Shaping a nanobody against ribosomal protein uL23

We start with a 118-residue nanobody that has no dependable predicted position on its target, the large ribosomal subunit protein uL23. Every structure and binding effect here is computed, not measured.

The target: MRVDQLYDVLISPIFSEKATLGAESRKYIFKVLEQANKAKISMAIEKIFNVKVEKVNIIKVPAKKRVFKQIKGVKSGFKKAVVTLQTGYSLDLMAS

The starting nanobody: QVQLVESGGGLVQAGGSLRLSCAASGSVYGIILMGWYRQAPGKQRDFLAVINKREYADYADSVKGRFTISRDNAKNTAYLQMNSLKVEDTAVYYCAALVFGPGIRRYWGQGTQVTVSS

Structure prediction before any mutation:
Amino acid sequence: MRVDQLYDVLISPIFSEKATLGAESRKYIFKVLEQANKAKISMAIEKIFNVKVEKVNIIKVPAKKRVFKQIKGVKSGFKKAVVTLQTGYSLDLMAS
Amino acid sequence: QVQLVESGGGLVQAGGSLRLSCAASGSVYGIILMGWYRQAPGKQRDFLAVINKREYADYADSVKGRFTISRDNAKNTAYLQMNSLKVEDTAVYYCAALVFGPGIRRYWGQGTQVTVSS
């Protein structure tokens, strides 16, 4: 699979109190495209950050049908991905 | 805000070589990937190569073995060495950078023309 297609699946990191605690256990949360699958997400993280992924857990977040016509595509459904890295790896994710 | 400036394009004979450069400026600390794409007239923009901060590279099958991407992290510059050029390599070549910040953003350069004559 082409690397340029890989980074299109990642939309943004998710920074929260839970995400911060997950970093200590090698877990990181990303907002990803609705059509992304575990294999693509895993490969994207590994190639972008040069790490090894242990597993990916996907959480589908239901869409809301309010006012989304004023914000292009932002209110479509999306997925969260909980990415667990192999031991010895970490991501330097900064709160923004 | 990252600005990318390509250079090194031009006219070259088939079988020849050319080296493209892409200098990044602005908020360059967050650049995690740099890559090269090209677009021929009437075609979609095609992926060529990408390189991460640790200099691991990946290539499109169409250019593997002929093109080499590299980067100089101190200069925030990416390079594309293009060997054994063919007429079908004629295109506008674009640099891209993937930047990590509040969201993940992609920035593009203006493009540089490469023309391969037979």

Numbering runs sequentially along each chain, without an antibody scheme. Substitutions are always in the nanobody, and each candidate is built on and compared with the incumbent, the best design so far.

1. We begin with D58E/P102E, in CDR2 and CDR3, where neither original residue has a known partner. The pair is predicted to leave affinity about the same. A longer acid and an added negative charge still give no settled placement, so we keep the starting design.

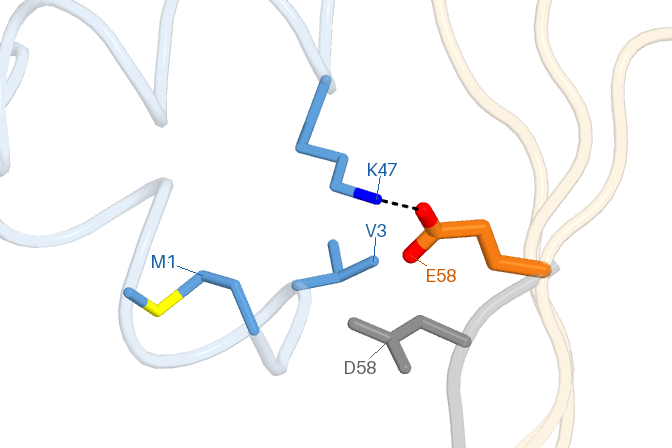
D58E near target M1, V3 and K47, with the old side chain gray, the new one orange and target residues blue. The close-ups each come from a single predicted structure, whose polar contacts are dashed; a bond that most other predictions lack is treated as absent in the text.

2. R54Q/R106F removes positive charges from CDR2 and CDR3, again at positions with no established contacts. The predicted effect is that binding gets weaker. The candidate's placement is also uncertain, so we have no structural explanation, and we set it aside.

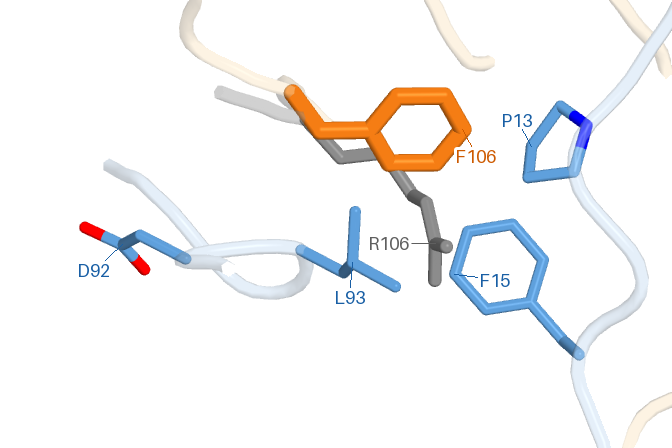
R106F near target P13, F15, D92 and L93, with the old binder overlaid on the new pose.

3. N52Q/D58F lengthens an amide and swaps an acid for an aromatic ring, both in CDR2 and both without known partners. Against the incumbent, this candidate ranks lower for predicted binding. With neither design reliably positioned, we cannot say which substitution costs more.

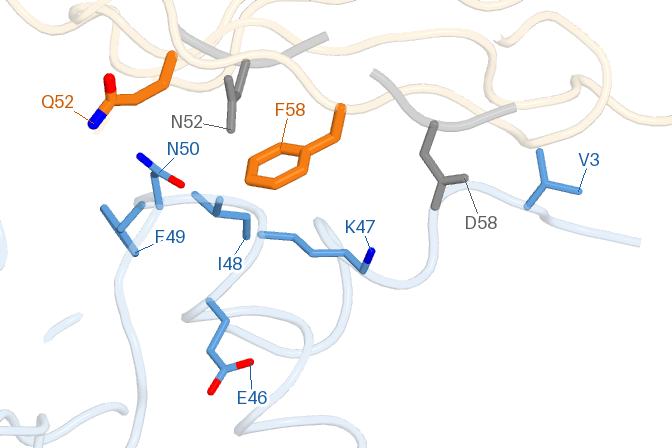
N52Q/D58F beside target V3 and the stretch from E46 to N50.

4. Y29F/L33V removes a hydroxyl and shortens a hydrophobic side chain in CDR1, whose contacts are so far undefined. The change increases predicted affinity, and we have a new incumbent. Now we can read an interface: V33 rests against the target's helical residues Y7 and I48, while F29 has no consistent partner. Valine may fit that surface more easily than leucine, though this pair alone cannot establish it.

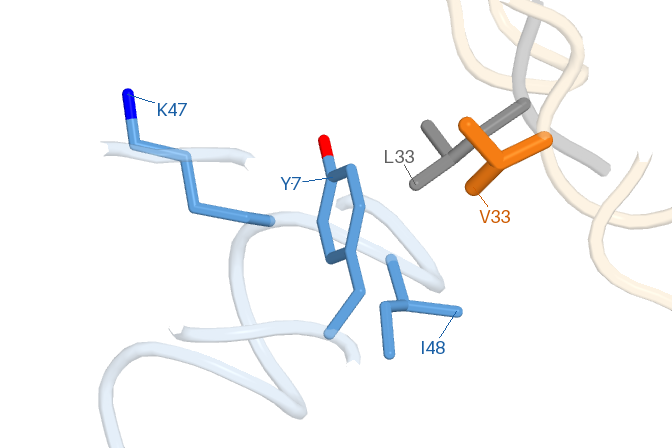
L33V with target Y7, K47 and I48.

5. Next is G30M/R106H. G30, in CDR1, makes no regular contact, while R106 forms a salt bridge with target D8. The pair compromises predicted affinity, and the placement becomes uncertain again. Histidine is shorter than arginine and mostly uncharged, so it probably cannot keep the bridge, although methionine's bulk could also contribute.

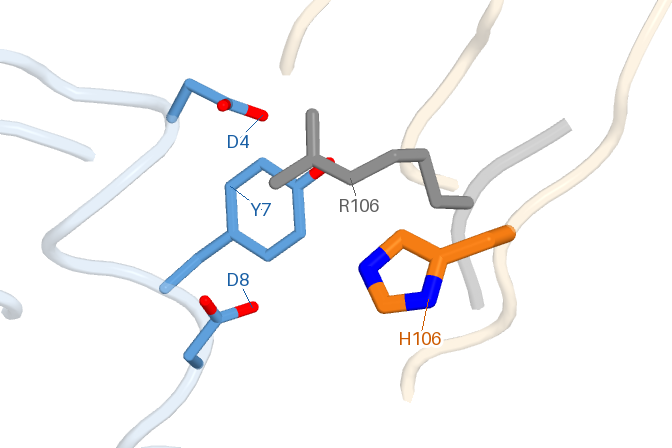
R106H with target D4, Y7 and D8.

6. Now we take D58E alone. The aspartate lies against target V3 and forms a salt bridge with target K47. Binding is expected to be neither stronger nor weaker. Glutamate keeps both interactions and also leans on K47. Elsewhere, nanobody F47 and L98 gain contacts with target R2 and I48, while nanobody R54 leaves target N50. Either acid seems to serve, and the incumbent stays.

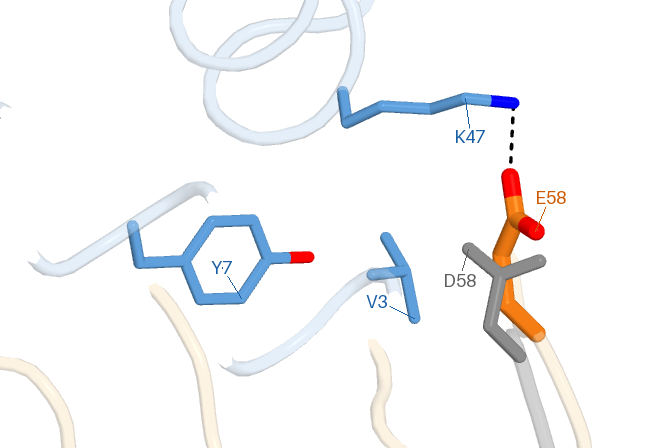
D58E with target V3, Y7 and K47.

7. F29Y restores the original tyrosine where phenylalanine has no steady partner. The candidate ranks about level with the incumbent for predicted binding, so F29 stays. The tyrosine only grazes target S96. Since the hydroxyl matters so little, we can infer that L33V supplies the gain in candidate 4.

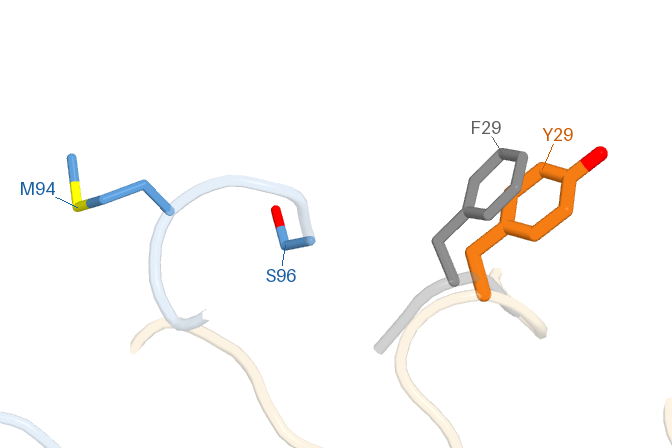
F29Y near target M94 and S96.

8. F29L/N52W/R106Y touches all three CDRs. F29 has no fixed partner, N52 hydrogen-bonds to the backbone of target K47, and R106 pairs with target D8. The change decreases predicted affinity and leaves no dependable pose. Tryptophan may be too large for the asparagine's place, and tyrosine cannot form a salt bridge, but we cannot separate the effects.

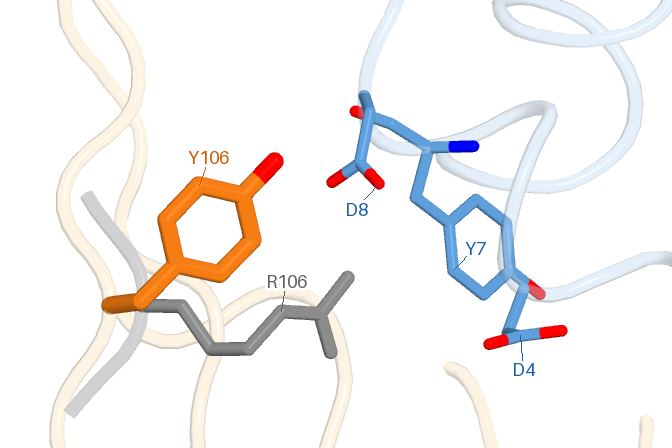
R106Y near target D4, Y7 and D8, with the variant overlaid on the earlier design's pose.

9. D58V puts a branched hydrocarbon in place of the acid that meets target V3 and K47. The substitution compromises predicted affinity, and the nanobody loses its defined position. Recall that glutamate is tolerated here. The inference is that the negative charge facing K47 matters, and that a greasy neighbor for V3 cannot replace it.

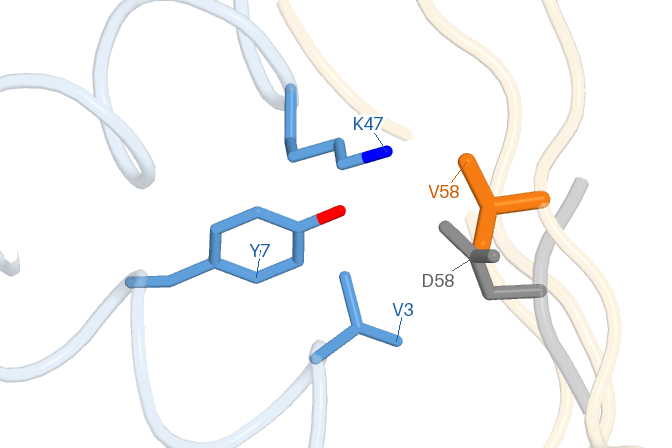
D58V with target V3, Y7 and K47.

10. L98S/I104L alters CDR3. L98 rests on target Y7, while I104 lies along target L10, I11 and S12, making a backbone-to-backbone hydrogen bond with I11. Binding is predicted to get weaker, and no reliable placement emerges. Serine gives up hydrophobic surface, and leucine favors an extended, strand-like backbone less than isoleucine does. Either could explain the loss.

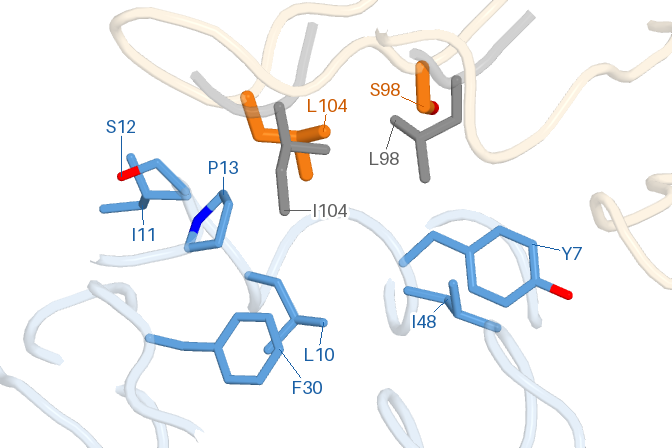
L98S/I104L with target Y7, L10 to P13, F30 and I48.

11. G30A/N52S/R106H replaces the unengaged glycine, the asparagine bonded to target K47's backbone, and the arginine paired with target D8. This candidate falls below the incumbent in predicted binding, with its pose unresolved. Serine and histidine may both be too short to reach those partners. R106H also appears in candidate 5, which makes it a suspect without isolating it.

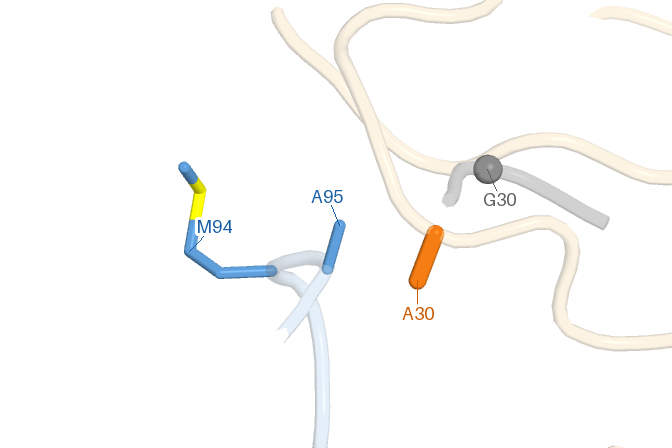
G30A near target M94 and A95.

12. Y56F/R106E removes the hydroxyl from a CDR2 tyrosine lying on target N50 and reverses the charge facing target D8. The change lowers predicted affinity, and the placement is again doubtful. Repulsion between glutamate and D8 is a plausible cause, though the lost hydroxyl is not tested separately.

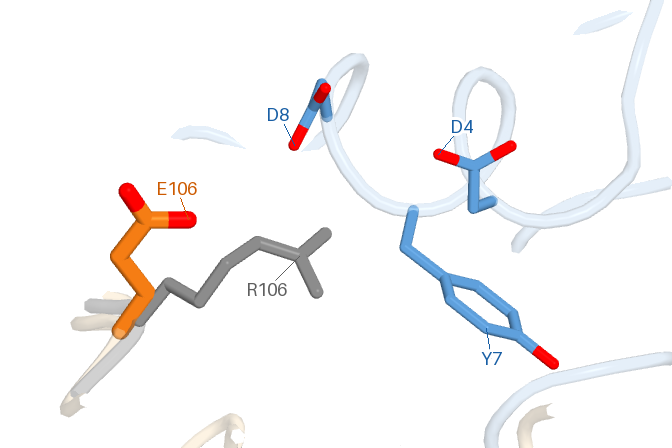
R106E near target D4, Y7 and D8, with the variant overlaid on the earlier design's pose.

13. I32L moves a side-chain branch in CDR1, where isoleucine sits against target I48 and F49. The substitution boosts predicted affinity, and this becomes our incumbent. Leucine keeps the same partners, and nanobody L98 now reaches I48 too. Size and hydrophobicity are essentially unchanged, so the gain probably comes from shape, with the residues around I48 fitting together more closely.

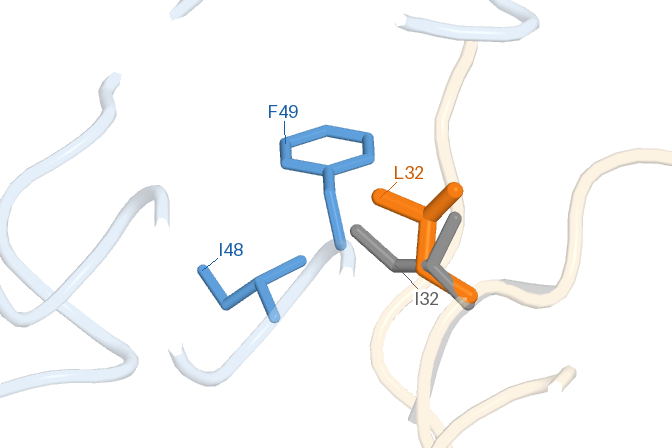
I32L with target I48 and F49.

14. V33A trims the valine that touches target Y7 and I48. The expected effect is little change in binding. Alanine keeps Y7 but loses I48, and nanobody I104 loses its contact with target S12. With alanine matching valine, and valine apparently beating leucine, staying small seems more important here than touching I48. We keep V33.

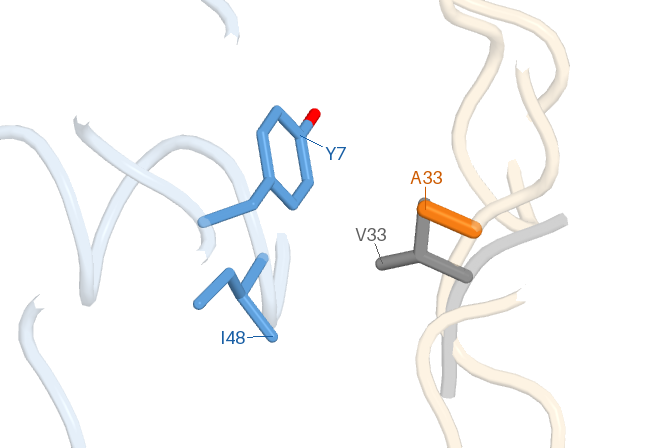
V33A with target Y7 and I48.

15. L32Y/V33F/G101T enlarges three residues. L32 meets target I48 and F49, V33 meets target Y7 and I48, and G101 in CDR3 just brushes target P13. The candidate ranks far below the incumbent for predicted binding and has no trustworthy pose. Adjacent aromatic rings probably crowd the patch around I48, although threonine could also constrain CDR3.

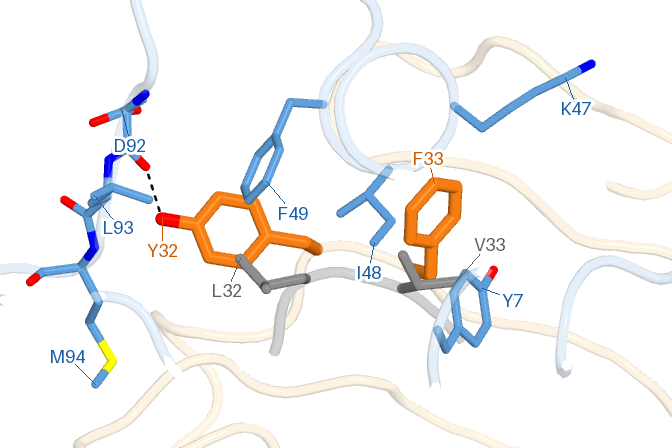
L32Y/V33F with target Y7, K47 to F49 and D92 to M94.

16. In G30S/D58E/F100Y, the glycine has no stable contact, the aspartate pairs with target K47, and the CDR3 phenylalanine covers target P13, F15 and L93. The change raises predicted affinity, and we carry all three forward. S30 lightly touches L93, E58 keeps its bridge while lying against target V3 and K47, and Y100 keeps the ring's partners. Nanobody K53 also gains a salt bridge with target D92. Since D58E alone was neutral earlier, closer engagement of the target's C-terminal loop may explain the gain, but no substitution can take sole credit.

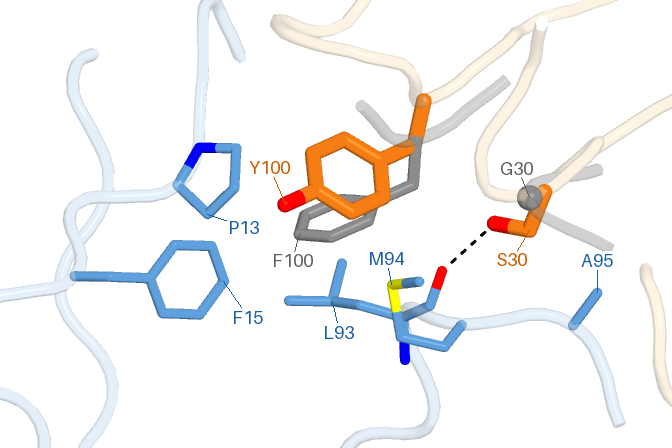
G30S/F100Y with target P13, F15 and L93 to A95.

17. V50R/Y100W replaces a CDR2 valine resting on target Y7 and the tyrosine over target P13, F15 and L93. The pair severely compromises predicted affinity and leaves the placement unresolved. Arginine may force a long, charged side chain into a snug hydrophobic contact, and tryptophan may overfill a site that takes a single ring. We cannot divide the blame.

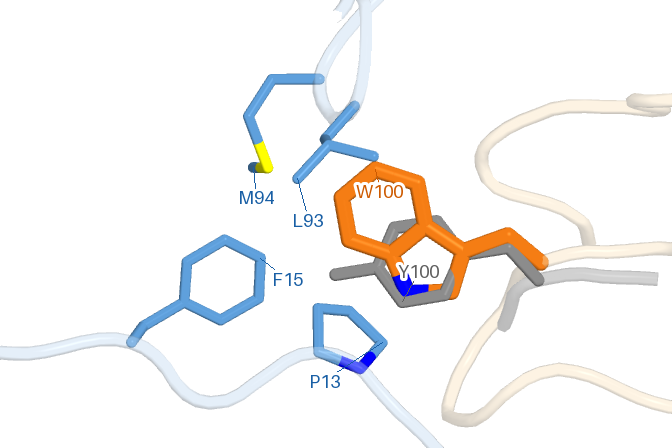
Y100W with target P13, F15, L93 and M94.

18. R54A cuts back a CDR2 arginine that only skims target F49 and N50. Predicted binding gets neither stronger nor weaker. Alanine settles against N50, while the bridge from nanobody K53 to target D92 and nanobody Y56's contact with N50 disappear. Neither those contacts nor the arginine seems essential, though the incumbent keeps R54.

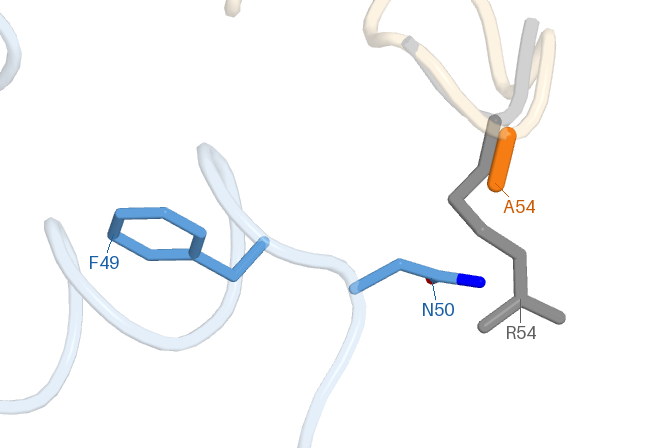
R54A with target F49 and N50.

19. V28F/Y56S enlarges a CDR1 residue with no regular partner and shrinks the tyrosine lying on target N50. This candidate ranks above the incumbent for predicted binding and replaces it. F28 still has no steady partner, and S56 makes only glancing contact with N50. The contacts do not explain the gain, and neither substitution is tested alone.

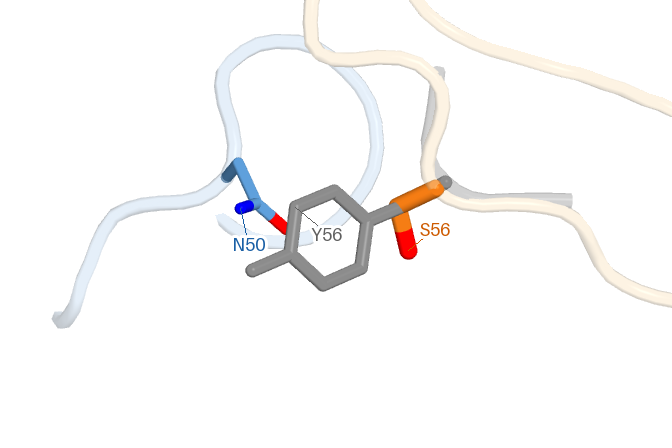
Y56S with target N50.

That candidate is the overall best, carrying V28F/Y29F/G30S/I32L/L33V/Y56S/D58E/F100Y. Its predicted binding is far better than the starting design's, although confidence in the modelled interface is only moderate.

The final nanobody: QVQLVESGGGLVQAGGSLRLSCAASGSFFSILVMGWYRQAPGKQRDFLAVINKRESAEYADSVKGRFTISRDNAKNTAYLQMNSLKVEDTAVYYCAALVYGPGIRRYWGQGTQVTVSS

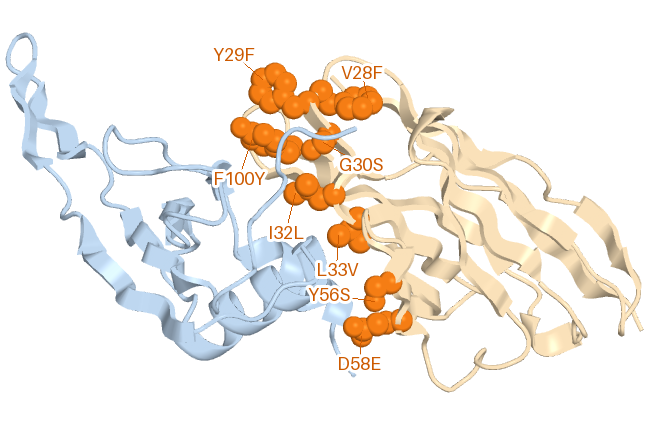
The final complex, with the target pale blue, the nanobody pale orange and side chains that differ from the start as orange spheres.

So what does uL23 want from a binder? The predictions favor closely fitted aliphatic side chains over target Y7, I48 and F49: leucine at nanobody position 32 and valine or alanine at 33, alongside V50 and L98. They also favor keeping nanobody I104 along target L10 to P13, with its backbone bond to I11, and a single aromatic ring at 100 over target P13 and L93.

Around that core, the predictions favor complementary charges: aspartate or glutamate at 58 for target K47 and, on less direct evidence, arginine at 106 for target D8. In the final model, nanobody S30, N52 and K53 hydrogen-bond to the backbone of target L93, K47 and D92, respectively, while framework Y37 and F47 meet target D4. Nanobody positions 29, 54 and 56 look more forgiving.

What the predictions disfavor is losing the acid at 58 and, judging from combined substitutions, replacing R106 or N52, or forcing more bulk into positions 32, 33, 50 and 100.